Scientist: The target is the nucleotide exchange factor GrpE from Sphingomonadaceae.

Target sequence: MNHNDNPRKEYQTPANIVSDEKLDHETKMELLESWKADLQSMKDANAEGSEEDPDSAKREESLSDEMLLVNKAIETLQDKANN

Starting nanobody, numbered sequentially along the chain: QVQLVESGGGLVQAGGSLRLSCAVSGRDFDLYDMGWFRQAPGKEREFVAGISWVKDRTYVADSAKGRFTISRDNAKNSVYLQMDSLKPEDTALYYCAAGVSYTGRVPLRPSDYDYWGQGTQVTVSS

A model of the two together, with the target as the first chain:
Amino acid sequence: MNHNDNPRKEYQTPANIVSDEKLDHETKMELLESWKADLQSMKDANAEGSEEDPDSAKREESLSDEMLLVNKAIETLQDKANN
Amino acid sequence: QVQLVESGGGLVQAGGSLRLSCAVSGRDFDLYDMGWFRQAPGKEREFVAGISWVKDRTYVADSAKGRFTISRDNAKNSVYLQMDSLKPEDTALYYCAAGVSYTGRVPLRPSDYDYWGQGTQVTVSS
């Protein structure tokens, strides 16, 4: 049983993981790191097929923005834990 | 429970300036995109300016571009709208709004925002 398989679908946006009072810090970090790894795989796949796909640039921009959201969520969670 | 309280509105002559403030209370202030909207009598609420959670990206509506500036101070849980070169058509009730960030960009639609203040009146006389 693997509750980490699809955090993007379950939470919709990384900030929702940070704010979920039912999760402990370790679980939040695991979900965000898994999300980050998935985004990197998606960005790699998009780059590999990109030169003839007119939507590839928009998809790269969207994936990059989503990566910024994940990184911001990780930073926010770490700041809350240290303070 | 998030509460937004706007202040700084008032009466000003055309060409003047005002600075609106939005104080945000409640949990997770540091997780939101923030926006300013305005509504004149008989008109729909319209986007004025916003600032994103990620990288404090800003976006200002064309009608206010070059005249209005949005900023955020996370230490004070506050968002500001500096309004310069005010015109009579800027007369409206100005609302602060907060929403969970989904795209890393400033959302432009009222439906993208989850929490709203009660508004502060700006009146610009000719």

Colleague: The structures and effects we discuss come from a prediction model, not measurement, and may not reflect real binding.

Scientist: The first trial pairs p.Leu31Val in the binder's CDR1 with p.Tyr102Gln in CDR3. Leu31 packs against the target's Val18, and Tyr102 against its Thr13. Could you help me understand the effect on recognition?

Colleague: Predicted recognition looks essentially the same, so the starting design remains the parent sequence. Val31 still meets Val18, while Gln102 only grazes the target's Thr13 and Leu69. The smaller hydrophobic side chain seems adequate, though the two changes could offset each other.

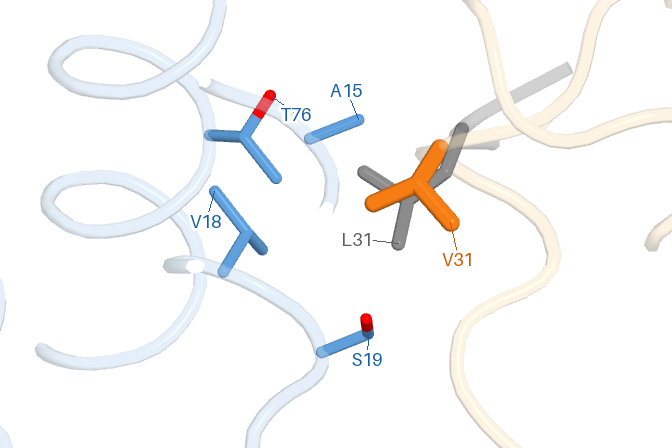
The change p.Leu31Val near the target's Ala15, Val18 and Ser19, with the old side chain gray, the new one orange and target residues blue. The close-ups each come from a single predicted structure, whose polar contacts are dashed; some don't hold up in repeat predictions, and the text doesn't count them.

Scientist: Does p.Tyr102Met, replacing that ring beside the target's Thr13, improve binding, or is it a liability?

Colleague: It's a large predicted liability, and no reliable complex emerges. Flexible methionine may support this edge poorly, but glutamine is tolerated in the previous pair, so losing the ring can't be the whole explanation.

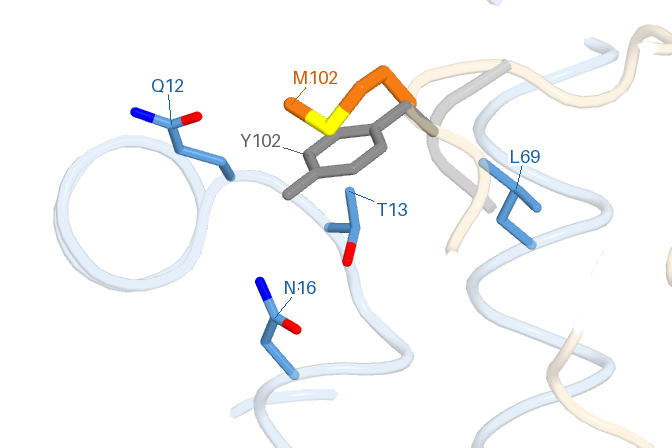
The change p.Tyr102Met near the target's Gln12, Thr13, Asn16 and Leu69.

Scientist: Val54 in CDR2 sits against the target's Leu68, Leu69 and Lys72, and Gly104 in CDR3 brushes Leu69. Is binding worse or better with p.Val54Pro plus p.Gly104Pro?

Colleague: Much worse in the model, which can't place the binder with confidence. Proline restricts the backbone and removes its amide hydrogen, so either loop might be distorted.

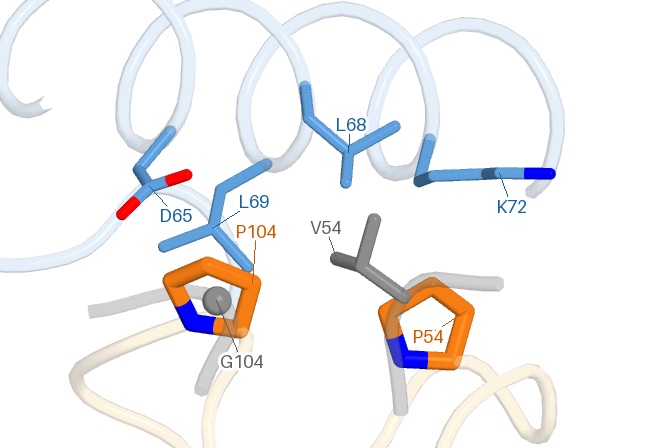
The changes p.Val54Pro and p.Gly104Pro with the target's Asp65, Leu68, Leu69 and Lys72.

Scientist: Arg27 in CDR1 packs against the target's Glu21 and forms a salt bridge with it. Can you tell me whether p.Arg27Ser damages the interface?

Colleague: No, it's predicted to benefit binding, and this becomes the parent sequence. Ser27 gives up the bridge and just skims the target's Lys80. The contacts don't explain the gain, though an exposed salt bridge may barely repay the cost of immobilising arginine.

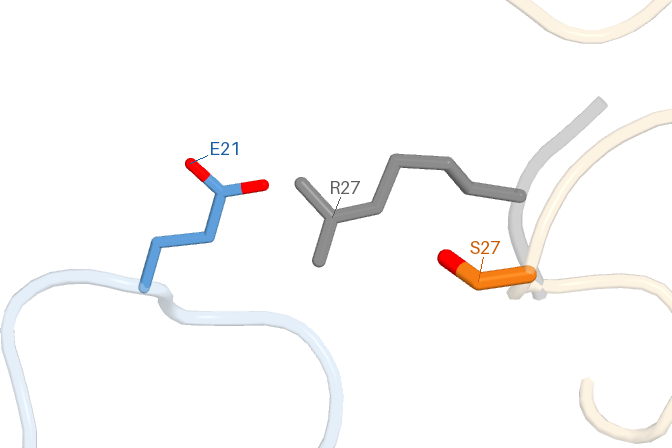
The change p.Arg27Ser beside the target's Glu21.

Scientist: Lys55 in CDR2 rests on the target's Leu68, and Arg105 in CDR3 forms salt bridges with its Glu61 and Asp65. What's the binding outcome of p.Lys55Arg with p.Arg105Tyr?

Colleague: A large predicted reduction, with no dependable binding arrangement. Position 55 stays positive, whereas tyrosine can't balance the target's acidic pair. That makes position 105 the likelier cause, although this trial doesn't separate them.

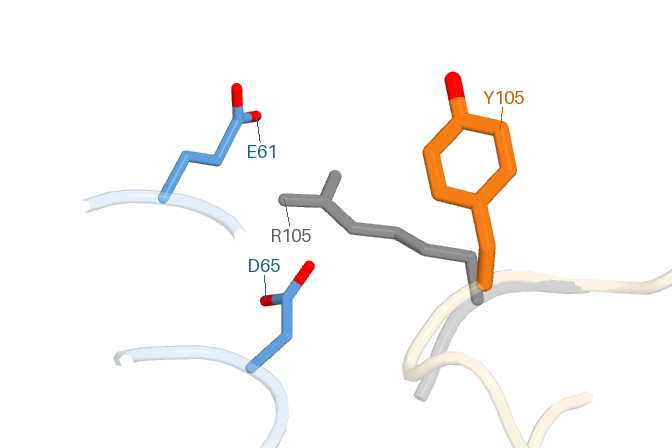
The change p.Arg105Tyr, laid onto the earlier design's pose, near the target's Glu61 and Asp65.

Scientist: Asp30 in CDR1 starts out paired with the target's Lys80, but in the current parent sequence it only brushes Thr76. Before I order p.Asp30Leu, does it hurt binding?

Colleague: Yes, predicted binding suffers badly. The binder adopts a different pose, with Leu30 against the target's Asp55, Lys58 and Arg59, and a backbone hydrogen bond to Arg59. Aspartate may help hold the loop or orient the binder despite making little direct contact.

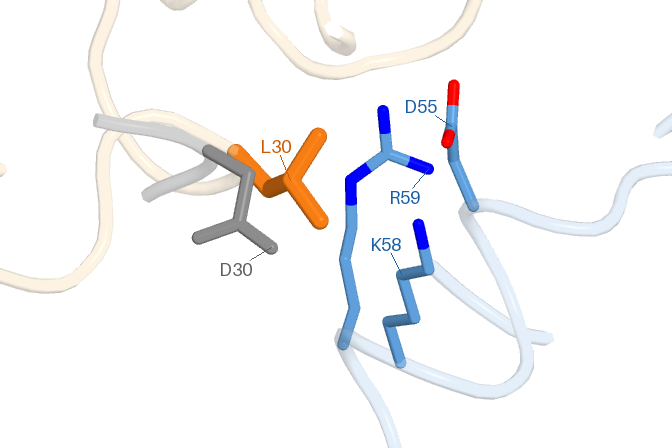
The change p.Asp30Leu, with the old binder laid onto the new pose, near the target's Asp55, Lys58 and Arg59.

Scientist: How is recognition affected by p.Asp30Glu together with p.Arg105Tyr? The old residues graze the target's Thr76 and bridge its acidic pair, respectively.

Colleague: Recognition is expected to suffer greatly, and the docking becomes uncertain. Glutamate preserves the charge at position 30, but the loss of Arg105 could account for everything, so we learn little about glutamate itself.

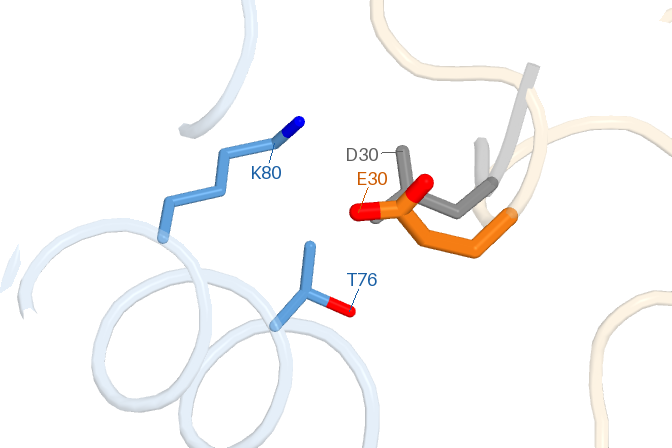
The change p.Asp30Glu, laid onto the earlier design's pose, near the target's Thr76 and Lys80.

Scientist: Val54 nestles among the target's Leu68, Leu69 and Lys72. Is p.Val54Leu an improvement or a liability?

Colleague: A severe liability in the prediction, leaving no convincing pose. Leucine is hydrophobic too, but it is longer and branches farther from the backbone. The space against this target helix probably suits something more compact.

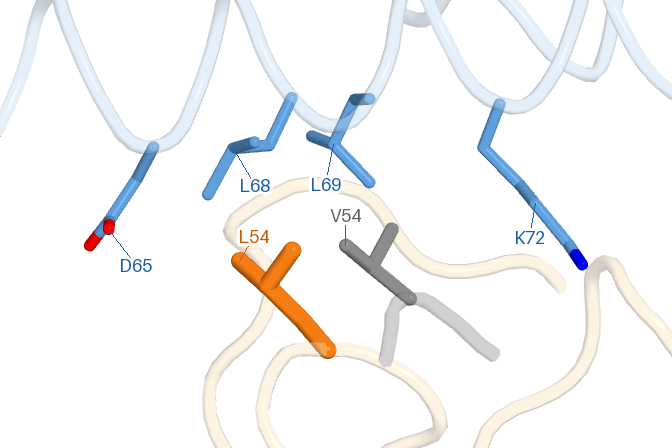
The change p.Val54Leu near the target's Asp65, Leu68, Leu69 and Lys72.

Scientist: Back to Tyr102, which lies against the target's Thr13. Is binding worse or better with p.Tyr102Lys?

Colleague: Far worse, as modelled. Lys102 makes only glancing contact with the target's Thr13 and Leu69, although the binder's Leu31 picks up the target's Ala15. A charge may be unwelcome here, but tolerated glutamine makes much the same contacts, so they don't explain the drop.

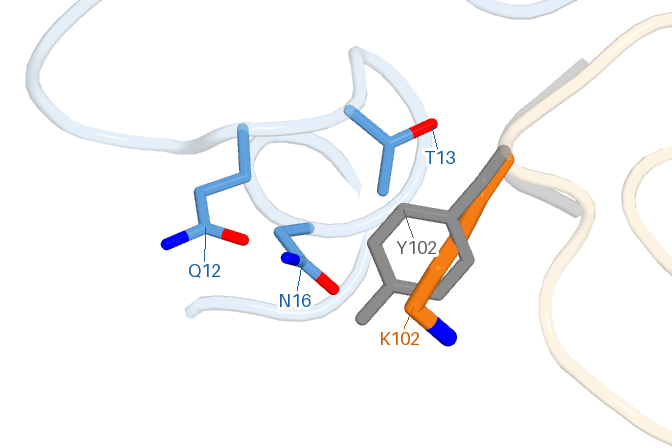
The change p.Tyr102Lys near the target's Gln12, Thr13 and Asn16.

Scientist: Leu31 leans on the target's Val18. Would p.Leu31Ile damage the interface?

Colleague: No, the model expects it to benefit binding, and it joins p.Arg27Ser in the parent sequence. Ile31 packs against both Ala15 and Val18, and the binder's Phe29 now settles on the target's Val18, Leu77 and Lys80. Branching closer to the backbone may seat CDR1 better on this hydrophobic patch.

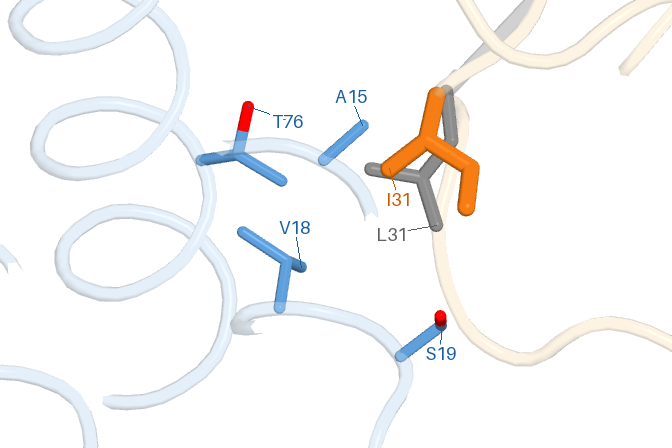
The change p.Leu31Ile near the target's Ala15, Val18, Ser19 and Thr76.

Scientist: With Phe29 on that patch and Tyr102 on the target's Thr13, what's the binding outcome of p.Phe29Arg plus p.Tyr102Phe?

Colleague: A steep computed reduction, without a trustworthy complex. Arginine would bring a charge onto hydrophobic surface and near the target's Lys80, which seems unfavorable. Tyr102 also loses its hydroxyl, though, and that effect isn't isolated.

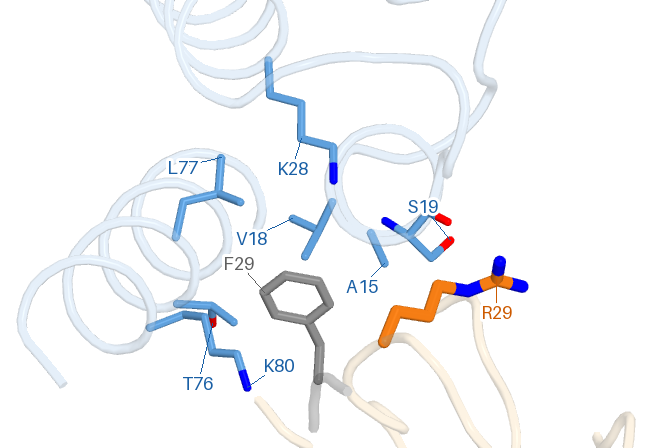
The change p.Phe29Arg, laid onto the earlier design's pose, near the target's Val18, Leu77 and Lys80.

Scientist: Before p.Arg105Phe goes on the order sheet, does it hurt binding? It replaces the partner of the target's Glu61 and Asp65.

Colleague: Yes, binding is predicted to suffer heavily, and the model finds no settled pose. Here position 105 changes alone, which supports the earlier suspicion: those carboxylates seem to need a positive, hydrogen-bonding partner that a phenyl ring can't provide.

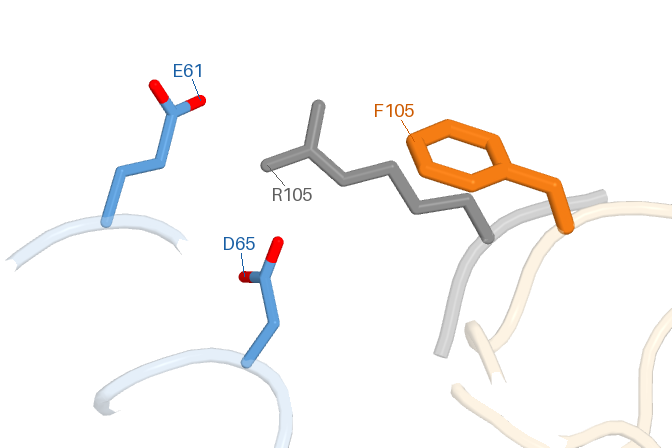
The change p.Arg105Phe near the target's Glu61 and Asp65.

Scientist: Phe29 covers the target's Val18, Leu77 and Lys80, while Ser101 in CDR3 makes a backbone hydrogen bond to its Thr13. I wonder what p.Phe29Tyr with p.Ser101Ala does to recognition.

Colleague: Predicted recognition improves, and both enter the parent sequence. Tyr29 keeps the same packing, and Ala101 keeps the hydrogen bond, which needs no serine hydroxyl. The binder's Asp28 also comes close to the target's Glu21, a like-charge pairing. The contacts don't explain the gain, and neither change can take sole credit.

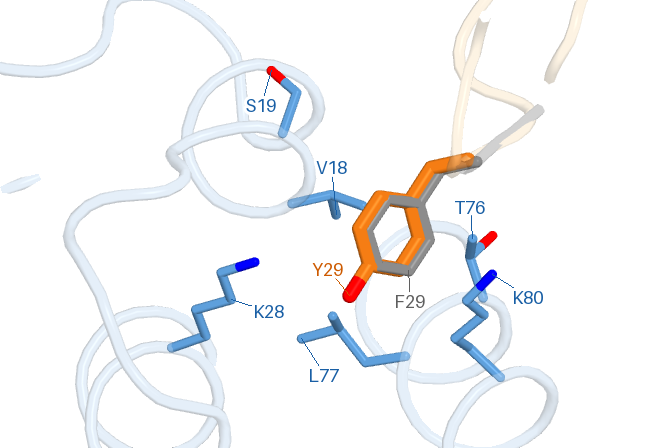
The change p.Phe29Tyr near the target's Val18, Leu77 and Lys80.

Scientist: Gly104 makes only slight contact with the target's Leu69. Does p.Gly104Phe improve binding, or is it a liability?

Colleague: It's a major liability in the model. Phe104 presses on the target's Asp65, and the binder loses its salt bridges from Arg57 to Asp65 and from Arg105 to Glu61. Asp28's close approach to Glu21 goes too, evidently without compensating. The ring probably crowds the charged network where glycine leaves room.

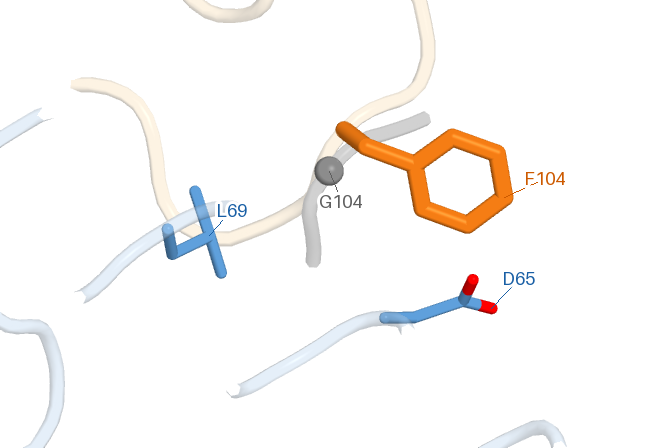
The change p.Gly104Phe near the target's Asp65 and Leu69.

Scientist: Val100 in CDR3 lightly touches the target's Thr13, Ala15 and Asn16. Is binding worse or better with p.Val100Ser?

Colleague: Predicted to be much worse. Ser100 has no consistent target contact, the pose shifts, and the binder's Val54 comes off the target's Leu68. Valine's hydrophobic bulk may brace CDR3 in a way that small, polar serine can't.

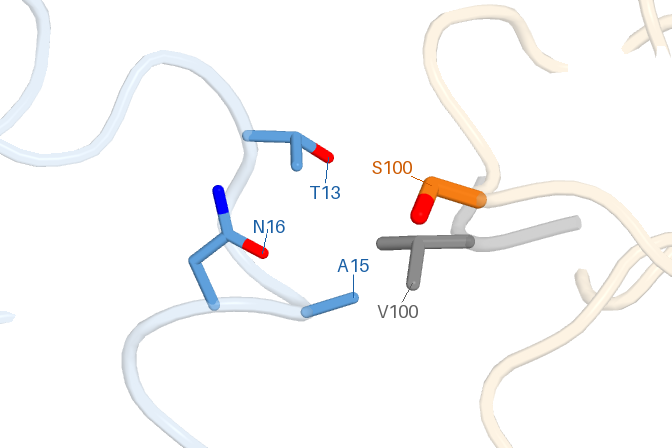
The change p.Val100Ser near the target's Thr13, Ala15 and Asn16.

Scientist: Tyr29 lies across the target's Val18, Leu77 and Lys80. Can you tell me whether p.Tyr29Glu damages the interface?

Colleague: Yes, modelled binding suffers sharply, and the binder's placement becomes unreliable. Glutamate could in principle pair with Lys80, but it can't cover Val18 and Leu77 as a ring does. Packing appears to matter more here than complementary charge.

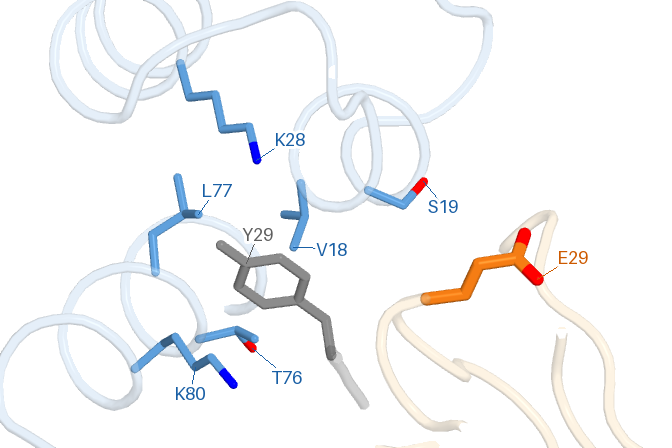
The change p.Tyr29Glu, laid onto the earlier design's pose, near the target's Val18, Leu77 and Lys80.

Scientist: What's the binding outcome of p.Val54Ile, where valine contacts the target's Leu68, Leu69 and Lys72?

Colleague: A predicted reduction, milder than with leucine. Ile54 keeps both target leucines but loses Lys72, and the binder's Lys55 lifts off Leu68. Valine-like branching may preserve part of the fit, while the extra carbon still nudges CDR2 away.

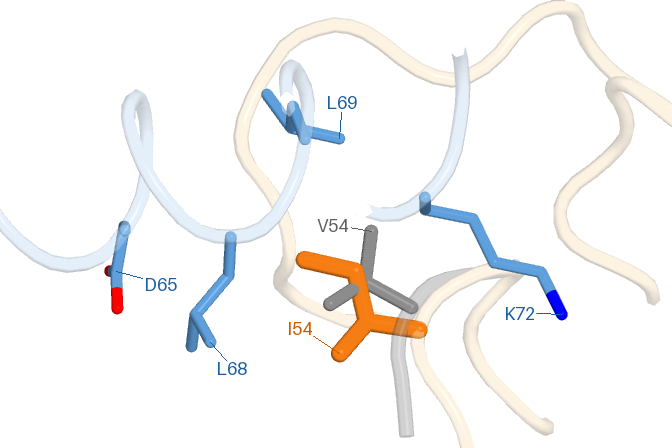
The change p.Val54Ile near the target's Asp65, Leu68, Leu69 and Lys72.

Scientist: Ile31 packs against the target's Ala15 and Val18. Before I order p.Ile31Met, does it hurt binding?

Colleague: Yes, considerably, according to the prediction. Met31 keeps Val18 but trades Ala15 for the target's Ser19, and the binder's Asp28 loses a backbone hydrogen bond to the target's Lys80. A long, unbranched side chain probably holds CDR1 less well.

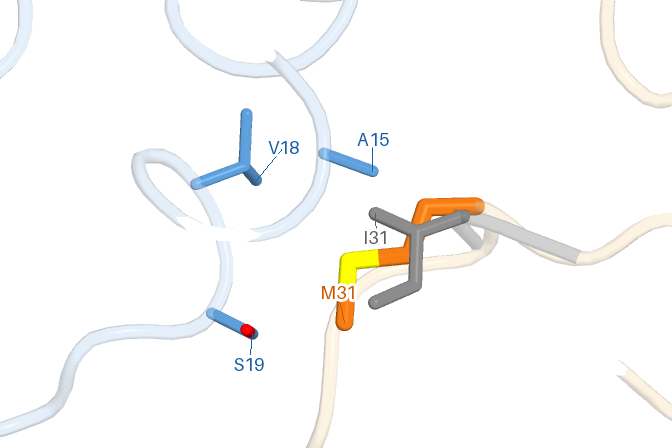
The change p.Ile31Met near the target's Ala15, Val18 and Ser19.

Scientist: Asp30 skims the target's Thr76, and Arg105 bridges its Glu61 and Asp65. How do p.Asp30Leu and p.Arg105Ile together affect recognition?

Colleague: Predicted recognition suffers greatly, with no credible docking, so the parent sequence stands. Both changes swap charged side chains for hydrophobic ones. Leucine at 30 and loss of arginine at 105 each fare badly alone in earlier trials, so either might suffice.

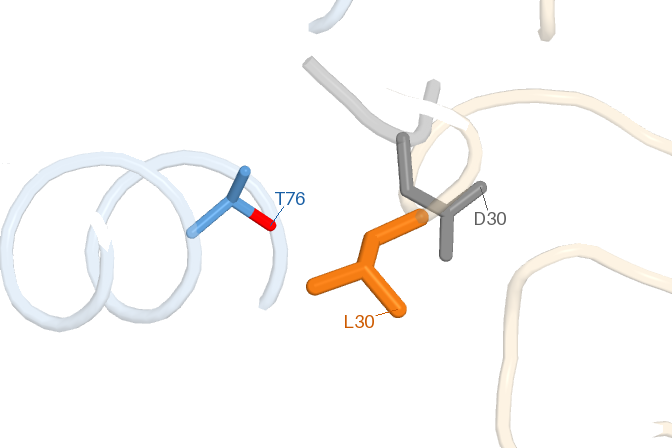
The change p.Asp30Leu, laid onto the earlier design's pose, near the target's Thr76.

Scientist: Which design is best overall?

Colleague: The one carrying p.Arg27Ser, p.Phe29Tyr, p.Leu31Ile and p.Ser101Ala. It has a confidently modelled interface and is predicted to bind far better than the start.

Final sequence: QVQLVESGGGLVQAGGSLRLSCAVSGSDYDIYDMGWFRQAPGKEREFVAGISWVKDRTYVADSAKGRFTISRDNAKNSVYLQMDSLKPEDTALYYCAAGVAYTGRVPLRPSDYDYWGQGTQVTVSS

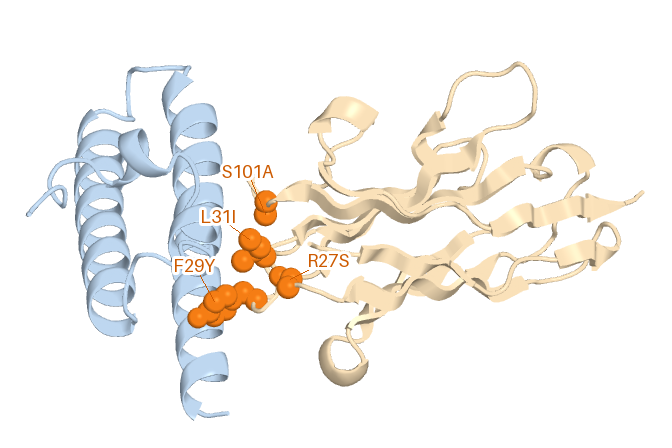
The whole final complex, with the target pale blue, the binder pale orange and side chains that differ from the start as orange spheres.

Scientist: So what does this target want from a binder?

Colleague: The predictions favor closely fitted hydrophobic packing alongside positive partners for an acidic patch. In CDR1, they favor an aromatic ring at 29 over the target's Val18, Leu77 and Lys80, and isoleucine at 31 against Ala15 and Val18. Serine beats arginine at 27, and Asp30 is worth keeping.

In CDR2, compact Val54 and neighboring Lys55 meet the target helix around Leu68. Trp53, never varied, spans the target's Ala15, Leu69, Lys72 and Ala73, while the binder's Arg57 pairs with Asp65.

In CDR3, the predictions favor Arg105 facing the target's Glu61 and Asp65, glycine beside it at 104, and valine at 100. The backbone at 101 and the Tyr102 ring both engage the target's Thr13. They disfavor charge at 29, methionine at 31, methionine or lysine at 102, extra bulk at 54 or 104, and hydrophobic replacements for Asp30 or Arg105.